Designing a nanobody against MlaF

The target was the putative phospholipid import ATP-binding protein MlaF, from an unclassified member of the Planctomycetota: MEETTKPQATTERPASGEAAPIIRFRGVHKSFGDKVILDGLDLDVPEGQTLVIMGPSGTGKSVTLRHVIGLMQPDQGQVEVWGKDVNQIARKELVALRKRIGYLFQDGALINWLNVGDNVALPLRENSKLDEAEIREKVEHKLELVHLPGIWDRMPGELSGGMRKRVGLARALITDAELILYDEPNAGLDPEMSGSINQLIAEIADTLGITSVVVTHLQSCVRVVADRVVLLEKGRLVVDLPRDEFLASKHPRVRSFLGDDPD

The starting nanobody was: QVQLQESGGGLVQAGGSLRLSCAASGSTLSNSIVGWYRQAPGKEREFVAGILPNGLTKYADSVKGRFTISRDNDTVYLQMNSLKPEDTAVYYCAAYFGLYTGYDPGKAYWGQGTQVTVSS

The two are predicted to dock like this:
């Protein structure tokens, strides 16, 4: 038997943290010159959940996401995705793994000289042998999923900031990703558009049953999308809690970060 | 890490032709999205032509029929025919790399630009 069988309690099954996580960081260190970004990071992302990574700007949240897709190699430690060390597998296998991952970029805006349909289609035109009719069908379906049916021919300059984020999300989903990484999905949005995007993230996670990792500094995002929250400060994990426990936590660093004290 | 270099600019009389080249150091452009842009004095930078990894091309209306973008493995070209004085500008190439290339996705990498001057 290749693995130890653990009892799965009905509601008794040990917490999902006993199942192998989809993403696993162990002792991960990363520096750029003298600047330490990750300083012994241990992190598990359970399957089928939305994990939010919170922290102040510039604290390694986006660096963490880039390790997941193997864009950065750790100075020490190991990063596994679906049980594979992303810094040890062959290039061909890493490419196959990345096709199963969607990535919504903070600054990766749409390509302004491509219409909406062509922006969403990019991953399929880069990495598949689908004909244009098949691509059209898939793109229209993903646009409907993000509540933007019928806008294939629109140019990015004609869209609101919230609409552009939804198109970017459709692009991230176009390869039927099993894991979605969101890099500051609310950046540049007013509160109404930000709330709308948070609801969409939650809806997609629920509808598709996919695993999500969201990096953000916004408490309002956490309230809507998170199943679990980790607080990352100075390259270290401060807490890892279910959403409601995080929001109610008395941990001094959590209270300081959330700024949520009554008079 | 990735540096783009434009070449092929210069002075040409109206009605003439130039061929611009864009190449990368430290990487290849064969699987990238590449756009040519231009900026005339006192104007905003504007899109000229683009090419996708699958060979699809797009053109600004002002250059359709006169300019042709193409790719030969690691180099992207802009063939500019029937040049007009209003085509006078600094021409830039920019590359965008997808998730699978090992570069930071969603970031554009810009060249330094090459001057094109069309005399009347």
């Amino acid at each position: 038997m290749e693995e130890t069988t653990k009892p799965q309690a009905t509601t008794e099954r040990p917490a999902s943290g006993e199942a192998a996580p989809i993403i696993r960081f162990r002792g991960v260190h990363k520096s750029f010159g003298d600047k330490v970004i990750l300083d012994g990071l241990d992190l598990d992302v359970p399957e089928g959940q939305t994990l939010v990574i919170m922290g102040p700007s510039g604290t390694g949240k986006s660096v963490t996401l880039r390790h997941v897709i193997g864009l950065m190699q750790p100075d020490q430690g190991q990063v596994e995705v679906w049980g594979k060390d992303v810094n040890q597998i062959a290039r061909k296998e890493l490419v196959a793994l990345r096709k199963r991952i969607g990535y919504l970029f903070q600054d990766g805006a749409l390509i302004n000289w491509l219409n909406v349909g062509d922006n969403v289609a990019l991953p399929l035109r880069e990495n598949s042998k689908l004909d244009e009719a098949e691509i059209r069908e898939k793109v229209e379906h993903k646009l409907e999923l993000v509540h933007l049916p019928g806008i294939w021919d629109r140019m990015p300059g004609e869209l609101s900031g919230g609409m552009r984020k939804r198109v970017g999300l459709a692009r991230a989903l176009i390869t039927d990703a099993e894991l979605i990484l969101y890099d500051e999905p609310n950046a540049g949005l007013d509160p109404e558009m930000s709330g709308s995007i948070n609801q969409l993230i939650a809806e997609i996670a629920d509808t598709l049953g996919i695993t999500s990792v969201v990096v953000t500094h916004l408490q309002s995002c956490v309230r809507v999308v998170a199943d679990r929250v980790v607080l990352l400060e100075k390259g270290r994990l401060v807490v890892d809690l279910p959403r409601d426990e995080f929001l109610a936590s008395k941990h001094p660093r959590v209270r300081s970060f959330l700024g949520d004290d009554p008079d | 890490q990735v540096q783009l270099q434009e070449s092929g600019g210069g002075l040409v009389q109206a009605g003439g032709s130039l061929r611009l080249s864009c190449a990368a150091s430290g990487s290849t452009l064969s699987n990238s999205i590449v756009g040519w842009y231009r900026q005339a004095p006192g104007k905003e930078r504007e899109f000229v032509a683009g090419i996708l990894p699958n060979g699809l091309t797009k053109y600004a209306d002002s250059v359709k029929g006169r300019f042709t973008i193409s790719r030969d493995n690691d180099t992207v070209y802009l063939q500019m025919n029937s040049l007009k004085p209003e085509d006078t500008a600094v021409y830039y190439c920019a590359a965008y790399f997808g998730l699978y290339t090992g570069y930071d996705p969603g970031k554009a990498y810009w060249g330094q630009g090459t001057q094109v001057t069309v005399s009347s």

None of these binders was made or assayed, and every structure and binding effect was a prediction. Residues were numbered sequentially along each chain, without an antibody scheme.

The site centered on the target's Trp113, a loop residue surrounded by binder Ile33 from CDR1, Leu52 and Lys58 from CDR2, and Tyr37 and Phe47 from the framework. On one side, CDR2 met a charged helix bearing target Asp118, Arg125 and Glu126. On the other, CDR3 placed Leu99 and Pro105 against a hydrophobic patch of target Ile69, Leu71, Tyr103 and Phe105. Binder Tyr100 lay among target Arg98, Lys99 and Asn127. Each step was built on, and compared with, the baseline, meaning the best design up to that point.

1. G50S+Y100H was predicted to be severely damaging. Binder Ser50 pressed against target Trp113, which glycine had only grazed, and binder Leu52 and Lys58 lost their packing on that ring. His100 gained a hydrogen bond to the backbone of target Lys99 but gave up tyrosine's contact with Arg98. Crowding around the tryptophan was a plausible cause, although the two mutations could not be separated. Neither was kept.

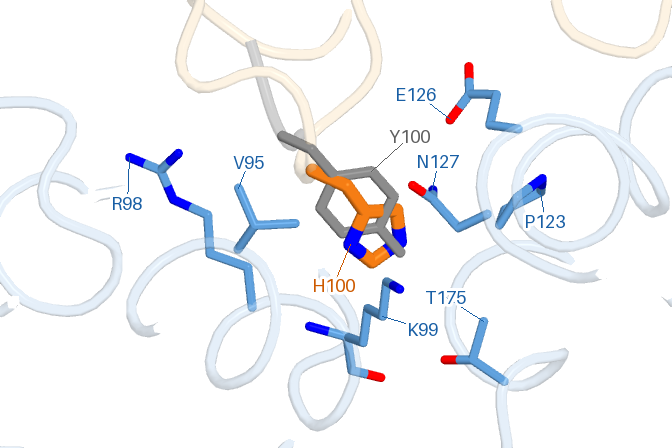
Y100H is shown with the old side chain in gray, the new one in orange, and target residues, including Arg98, Lys99 and Asn127, in blue. Here and below, any dashes link polar atoms that lie close in one sampled model; the text follows the consensus of the predictions, so the two can differ.

2. T101A+D104K was predicted to be tolerated, with no real gain, so the baseline stayed. Binder Asp104 had formed a salt bridge with target Arg66; lysine paired with target Asp107 instead and leaned on Phe105. Ala101 added a backbone hydrogen bond to target Arg91. With partners of both signs within reach, the charge reversal apparently traded one salt bridge for another.

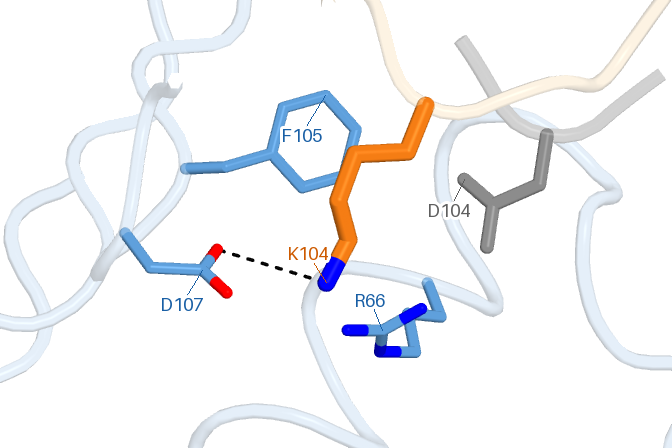
D104K is shown near target Arg66, Phe105 and Asp107, with the old binder laid onto the new pose.

3. With P53V+Y100S, predicted affinity rose, and the pair entered the baseline. Binder Val53 rested on target Glu126, as proline had. Ser100 gave up tyrosine's packing on target Arg98, stayed against Lys99 and formed a hydrogen bond to Asn127, while binder Leu99 gained contact with target Ile101. A hydroxyl close to the backbone may have suited this polar spot, though valine could also have contributed.

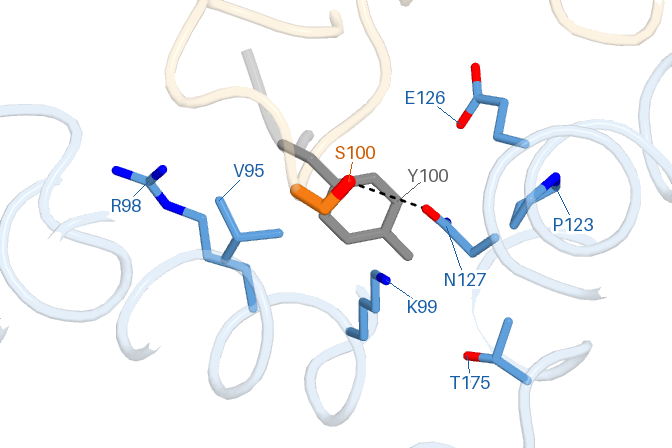
Y100S is shown among target Arg98, Lys99, Glu126 and Asn127.

4. The predicted effect of G102S+Y103D was negative, and the pair was dropped. Both binder positions only skimmed target Leu71, before and after. The losses came earlier in CDR3, where Leu99 left target Ile69 and Ile101, and Ser100 left target Lys99. These peripheral residues may therefore have mattered by shaping the loop.

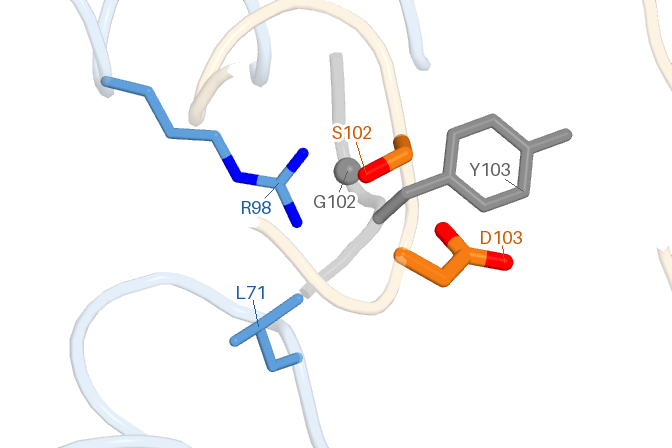
G102S+Y103D is shown beside target Leu71 and Arg98.

5. L56S+Y103D was predicted to be harmful and was also discarded. Binder Leu56 had brushed target Arg125, whereas serine found no lasting partner. Binder Leu99 and Ser100 lost the same contacts as in the previous step. That cast suspicion on the shared mutation, Y103D, which put a charge near the hydrophobic target Leu71, but it was never tried alone.

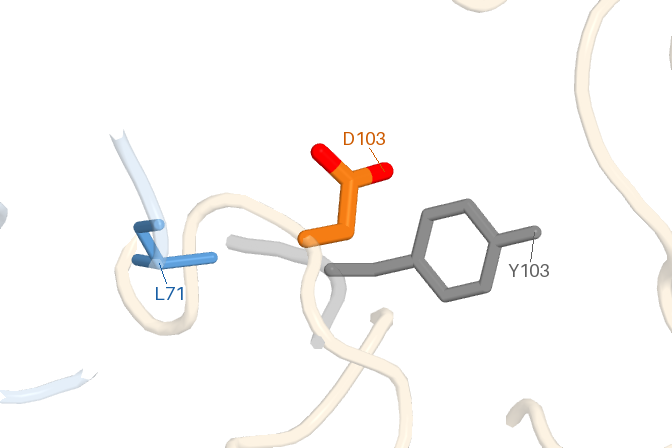
Y103D is shown next to target Leu71.

6. G98L+D104Y made the nanobody less likely to bind, by the model. Binder Tyr104 lay against target Arg171, abandoning aspartate's salt bridge to Arg66 and contact with Leu71. Leu98 found no stable partner, where glycine had grazed target Glu126. The pose shifted and binder Leu99 and Ser100 again lost packing, suggesting that the loop accommodated this extra bulk poorly. The baseline stood.

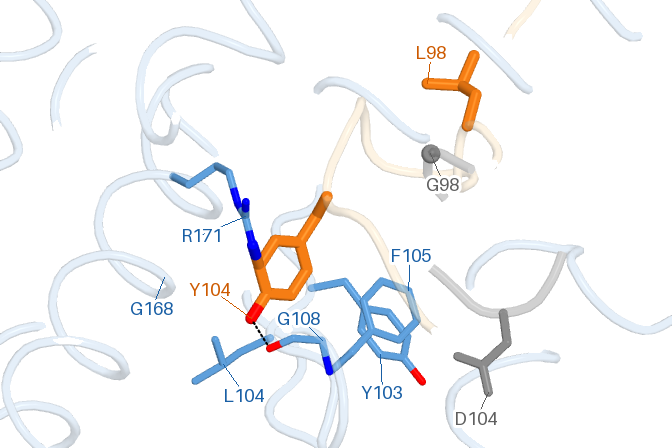
G98L+D104Y is shown near target Phe105 and Arg171, with the old binder superimposed on the new pose.

7. G98K+P105Y left predicted affinity about level and was not adopted. Binder Lys98 formed a salt bridge with target Glu126. Tyr105 exchanged proline's contact with target Phe105 for packing on Ile111, Leu122 and Glu126, and hydrogen-bonded to Glu126 and the Ala109 backbone. However, the pose moved, binder Tyr37 lost its hydrogen bond to target Trp113, and binder Leu99 changed partners. Gains and losses seemed to cancel.

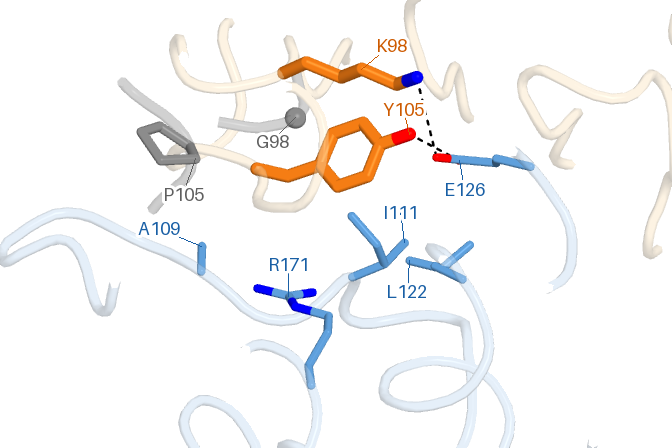
G98K+P105Y is shown near target Ala109, Ile111, Leu122 and Glu126, with the old binder laid onto the new pose.

8. Predicted affinity fell with G98A+D104G, and the baseline was retained. Binder Ala98, like glycine, hardly reached target Glu126, while Gly104 lost aspartate's contacts with target Arg66 and Leu71. In the shifted pose, binder Leu99 and Pro105 both lost hydrophobic packing. Unlike lysine in step 2, glycine supplied no replacement salt bridge, and it may also have loosened the loop.

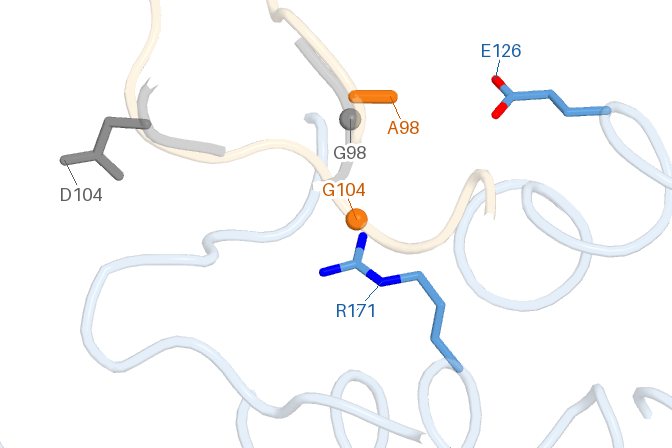
G98A+D104G is shown near target Glu126 and Arg171, with the old binder overlaid on the new pose.

9. V34L+L99M was predicted to be harmless but no improvement, so it was not carried forward. Binder position 34 remained at the fringe of target Trp113. Met99 preserved leucine's contacts with target Ile69, Ile101 and Tyr103, adding packing and a backbone hydrogen bond to Arg98. The patch appeared to accept a flexible hydrophobic substitute, though the added contacts brought no evident benefit.

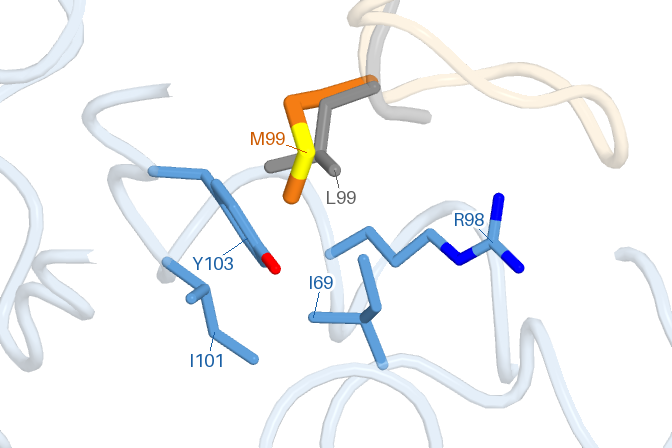
L99M is shown among target Ile69, Arg98, Ile101 and Tyr103.

10. With I33F+N54H, predicted affinity fell sharply, and both mutations were rejected. Binder Phe33 still met target Ile111 and Leu122 but lost isoleucine's contact with Trp113. His54 stayed on target Arg125 and added a hydrogen bond to its backbone, yet binder Leu52 and Val53 lost packing along that helix. The phenyl ring was perhaps too large for the space beside the tryptophan, although histidine could have shared the blame.

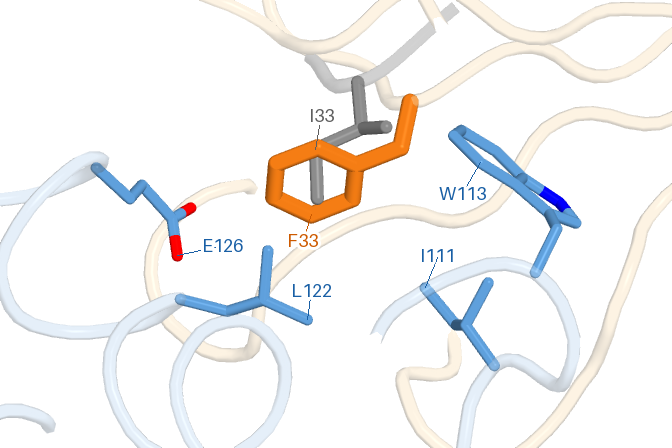
I33F is shown beside target Ile111, Trp113, Leu122 and Glu126.

11. I33V+S100Q was predicted to be advantageous and became the new baseline. The smaller binder Val33 released target Leu122 but held on to Ile111 and Trp113. Gln100 preserved serine's hydrogen bond to target Asn127 and contact with Lys99, and added packing on Val95 and Asn127. Either the longer polar side chain or an easier fit beside the tryptophan could have explained the gain.

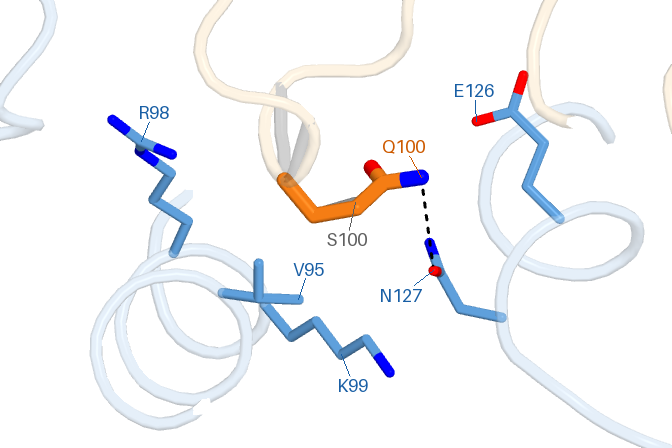
S100Q is shown among target Val95, Arg98, Lys99 and Asn127.

12. The predicted effect of Q100S+T101R was positive, and both mutations were carried forward. Binder Thr101 had scarcely touched target Arg98, whereas arginine formed a salt bridge with Glu126. Ser100 lost target Val95, kept the Asn127 hydrogen bond and made a backbone hydrogen bond to Arg98. CDR2 also gained contacts with target Asp118, Arg125 and Glu132. Since position 100 merely returned to an earlier residue, the new charge pair seemed the likelier cause, though it was not isolated.

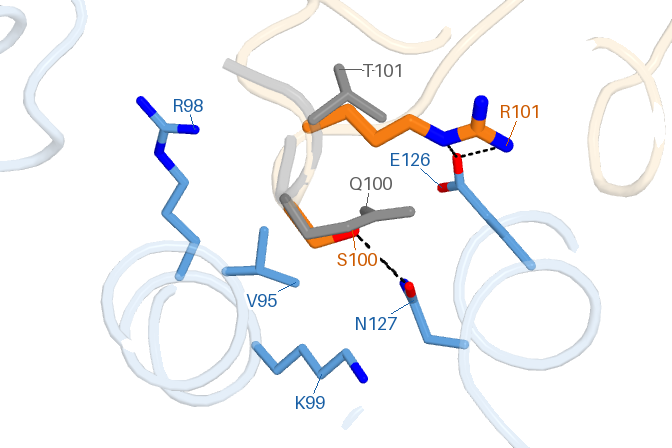
Q100S+T101R is shown with target Arg98, Lys99, Glu126 and Asn127.

13. G98H+L99I was predicted to be damaging, leaving the baseline in place. Binder His98 retained glycine's backbone hydrogen bond to target Glu126, packed against Pro123 and Glu126, and bonded to Asn127. Ile99 stayed on target Tyr103 but swapped Phe105 for Ile69, and binder Pro105 left target Arg171. With so much gained, the contacts did not readily explain the decline.

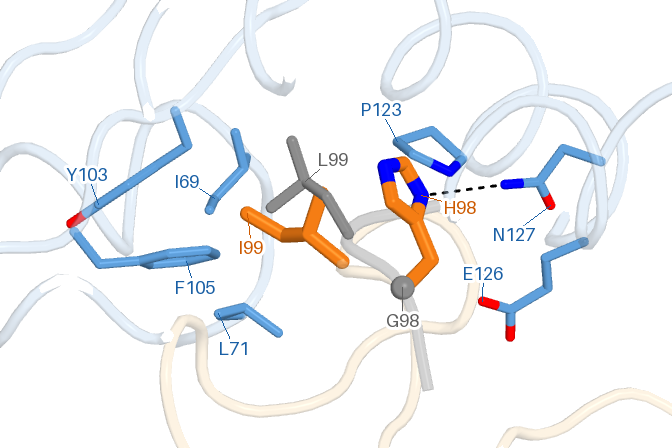
G98H+L99I is shown near target Ile69, Tyr103, Phe105, Glu126 and Asn127.

14. L52H+Y96G gave a design less likely to bind, by the model, and it was set aside. Binder His52 formed hydrogen bonds to target Arg125 and the Asp118 backbone but lost leucine's contact with Trp113. Gly96 lost tyrosine's packing on target Ile111 and Trp113, and binder Lys58 lost its salt bridge to target Asp118. New polar bonds apparently could not make up for that bridge and the lost cover over the tryptophan.

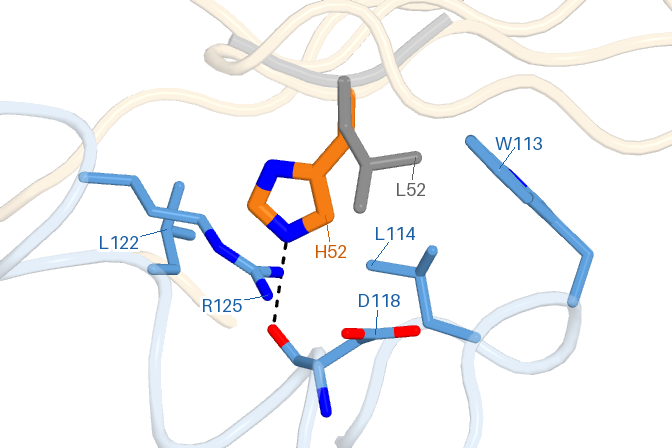
L52H is shown among target Trp113, Leu114, Asp118, Leu122 and Arg125.

15. V34F+G50I was predicted to be very harmful and was not kept. Binder Val34 and Gly50 had both lightly touched target Trp113; neither replacement made a lasting contact, and the nanobody took a different pose altogether. As in step 1, a side chain at position 50 accompanied a large decline, suggesting that glycine left necessary room. Phe34 might also have disturbed the nanobody's own core.

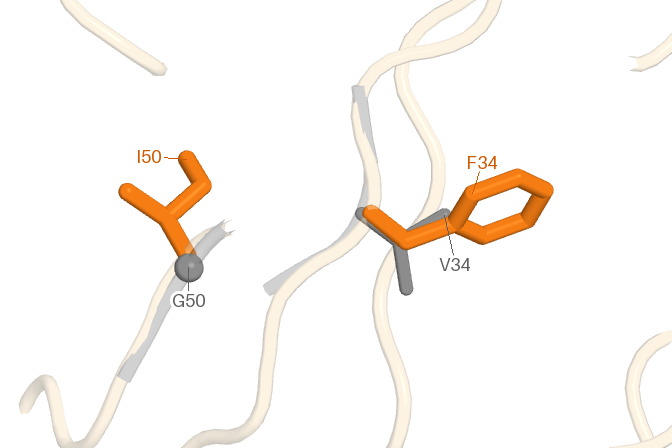
V34F+G50I is shown with the old binder laid onto the new pose and no target residue near enough to draw.

16. The predicted effect of S100G+G106F was strongly negative, so the baseline held. Binder Gly100 lost serine's hydrogen bonds to target Arg98 and Asn127 and its contact with Lys99. Phe106 settled against target Phe105, Ala109 and Arg171, where glycine had made only glancing contact, while binder Leu99 moved off target Tyr103 and Phe105. Loss of the polar anchor, intrusion by the ring, or both could have been responsible.

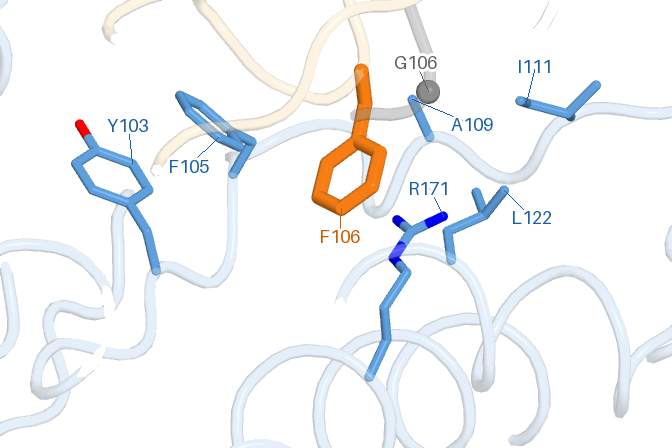
G106F is shown near target Tyr103, Phe105, Ala109 and Arg171.

The best design came from step 12, carried I33V+P53V+Y100S+T101R, and was predicted to bind far better than the start, with a confidently modelled interface: QVQLQESGGGLVQAGGSLRLSCAASGSTLSNSVVGWYRQAPGKEREFVAGILVNGLTKYADSVKGRFTISRDNDTVYLQMNSLKPEDTAVYYCAAYFGLSRGYDPGKAYWGQGTQVTVSS

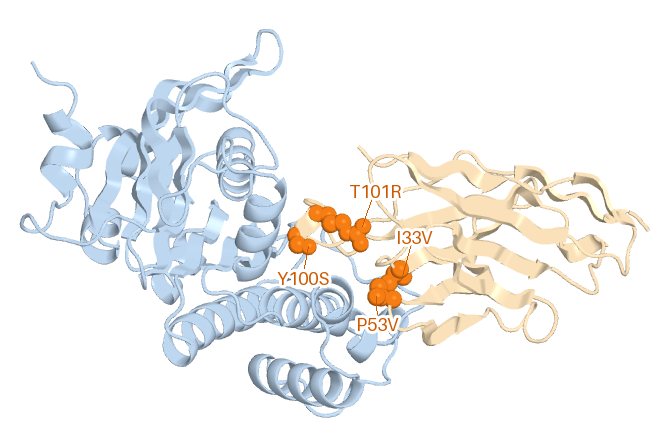
The whole final complex is shown with the target in pale blue, the binder in pale orange, and the side chains that differ from the start as orange spheres.

What, then, did this target want from a binder? Mutations always came in pairs, so the preferences at single positions remained inferences. Around target Trp113, the predictions favored a close, largely hydrophobic enclosure: a modest aliphatic residue at binder position 33, leucine at 52, the aromatic Tyr37, Phe47 and Tyr96, and glycine at 50 to leave room.

Along the charged helix, they favored complementary charges, with binder Lys58 facing target Asp118 and binder Arg101 facing target Glu126. At binder position 100, they favored serine or glutamine, each able to hydrogen-bond to target Asn127. At binder position 99, leucine or methionine suited the hydrophobic patch around target Tyr103.

The predictions disfavored designs with a side chain at binder position 50, an aromatic ring at 33, aspartate at 103, or glycine at 96, 100 or 104. Above all, they favored adding polar contacts without disturbing the packing around the target's tryptophan.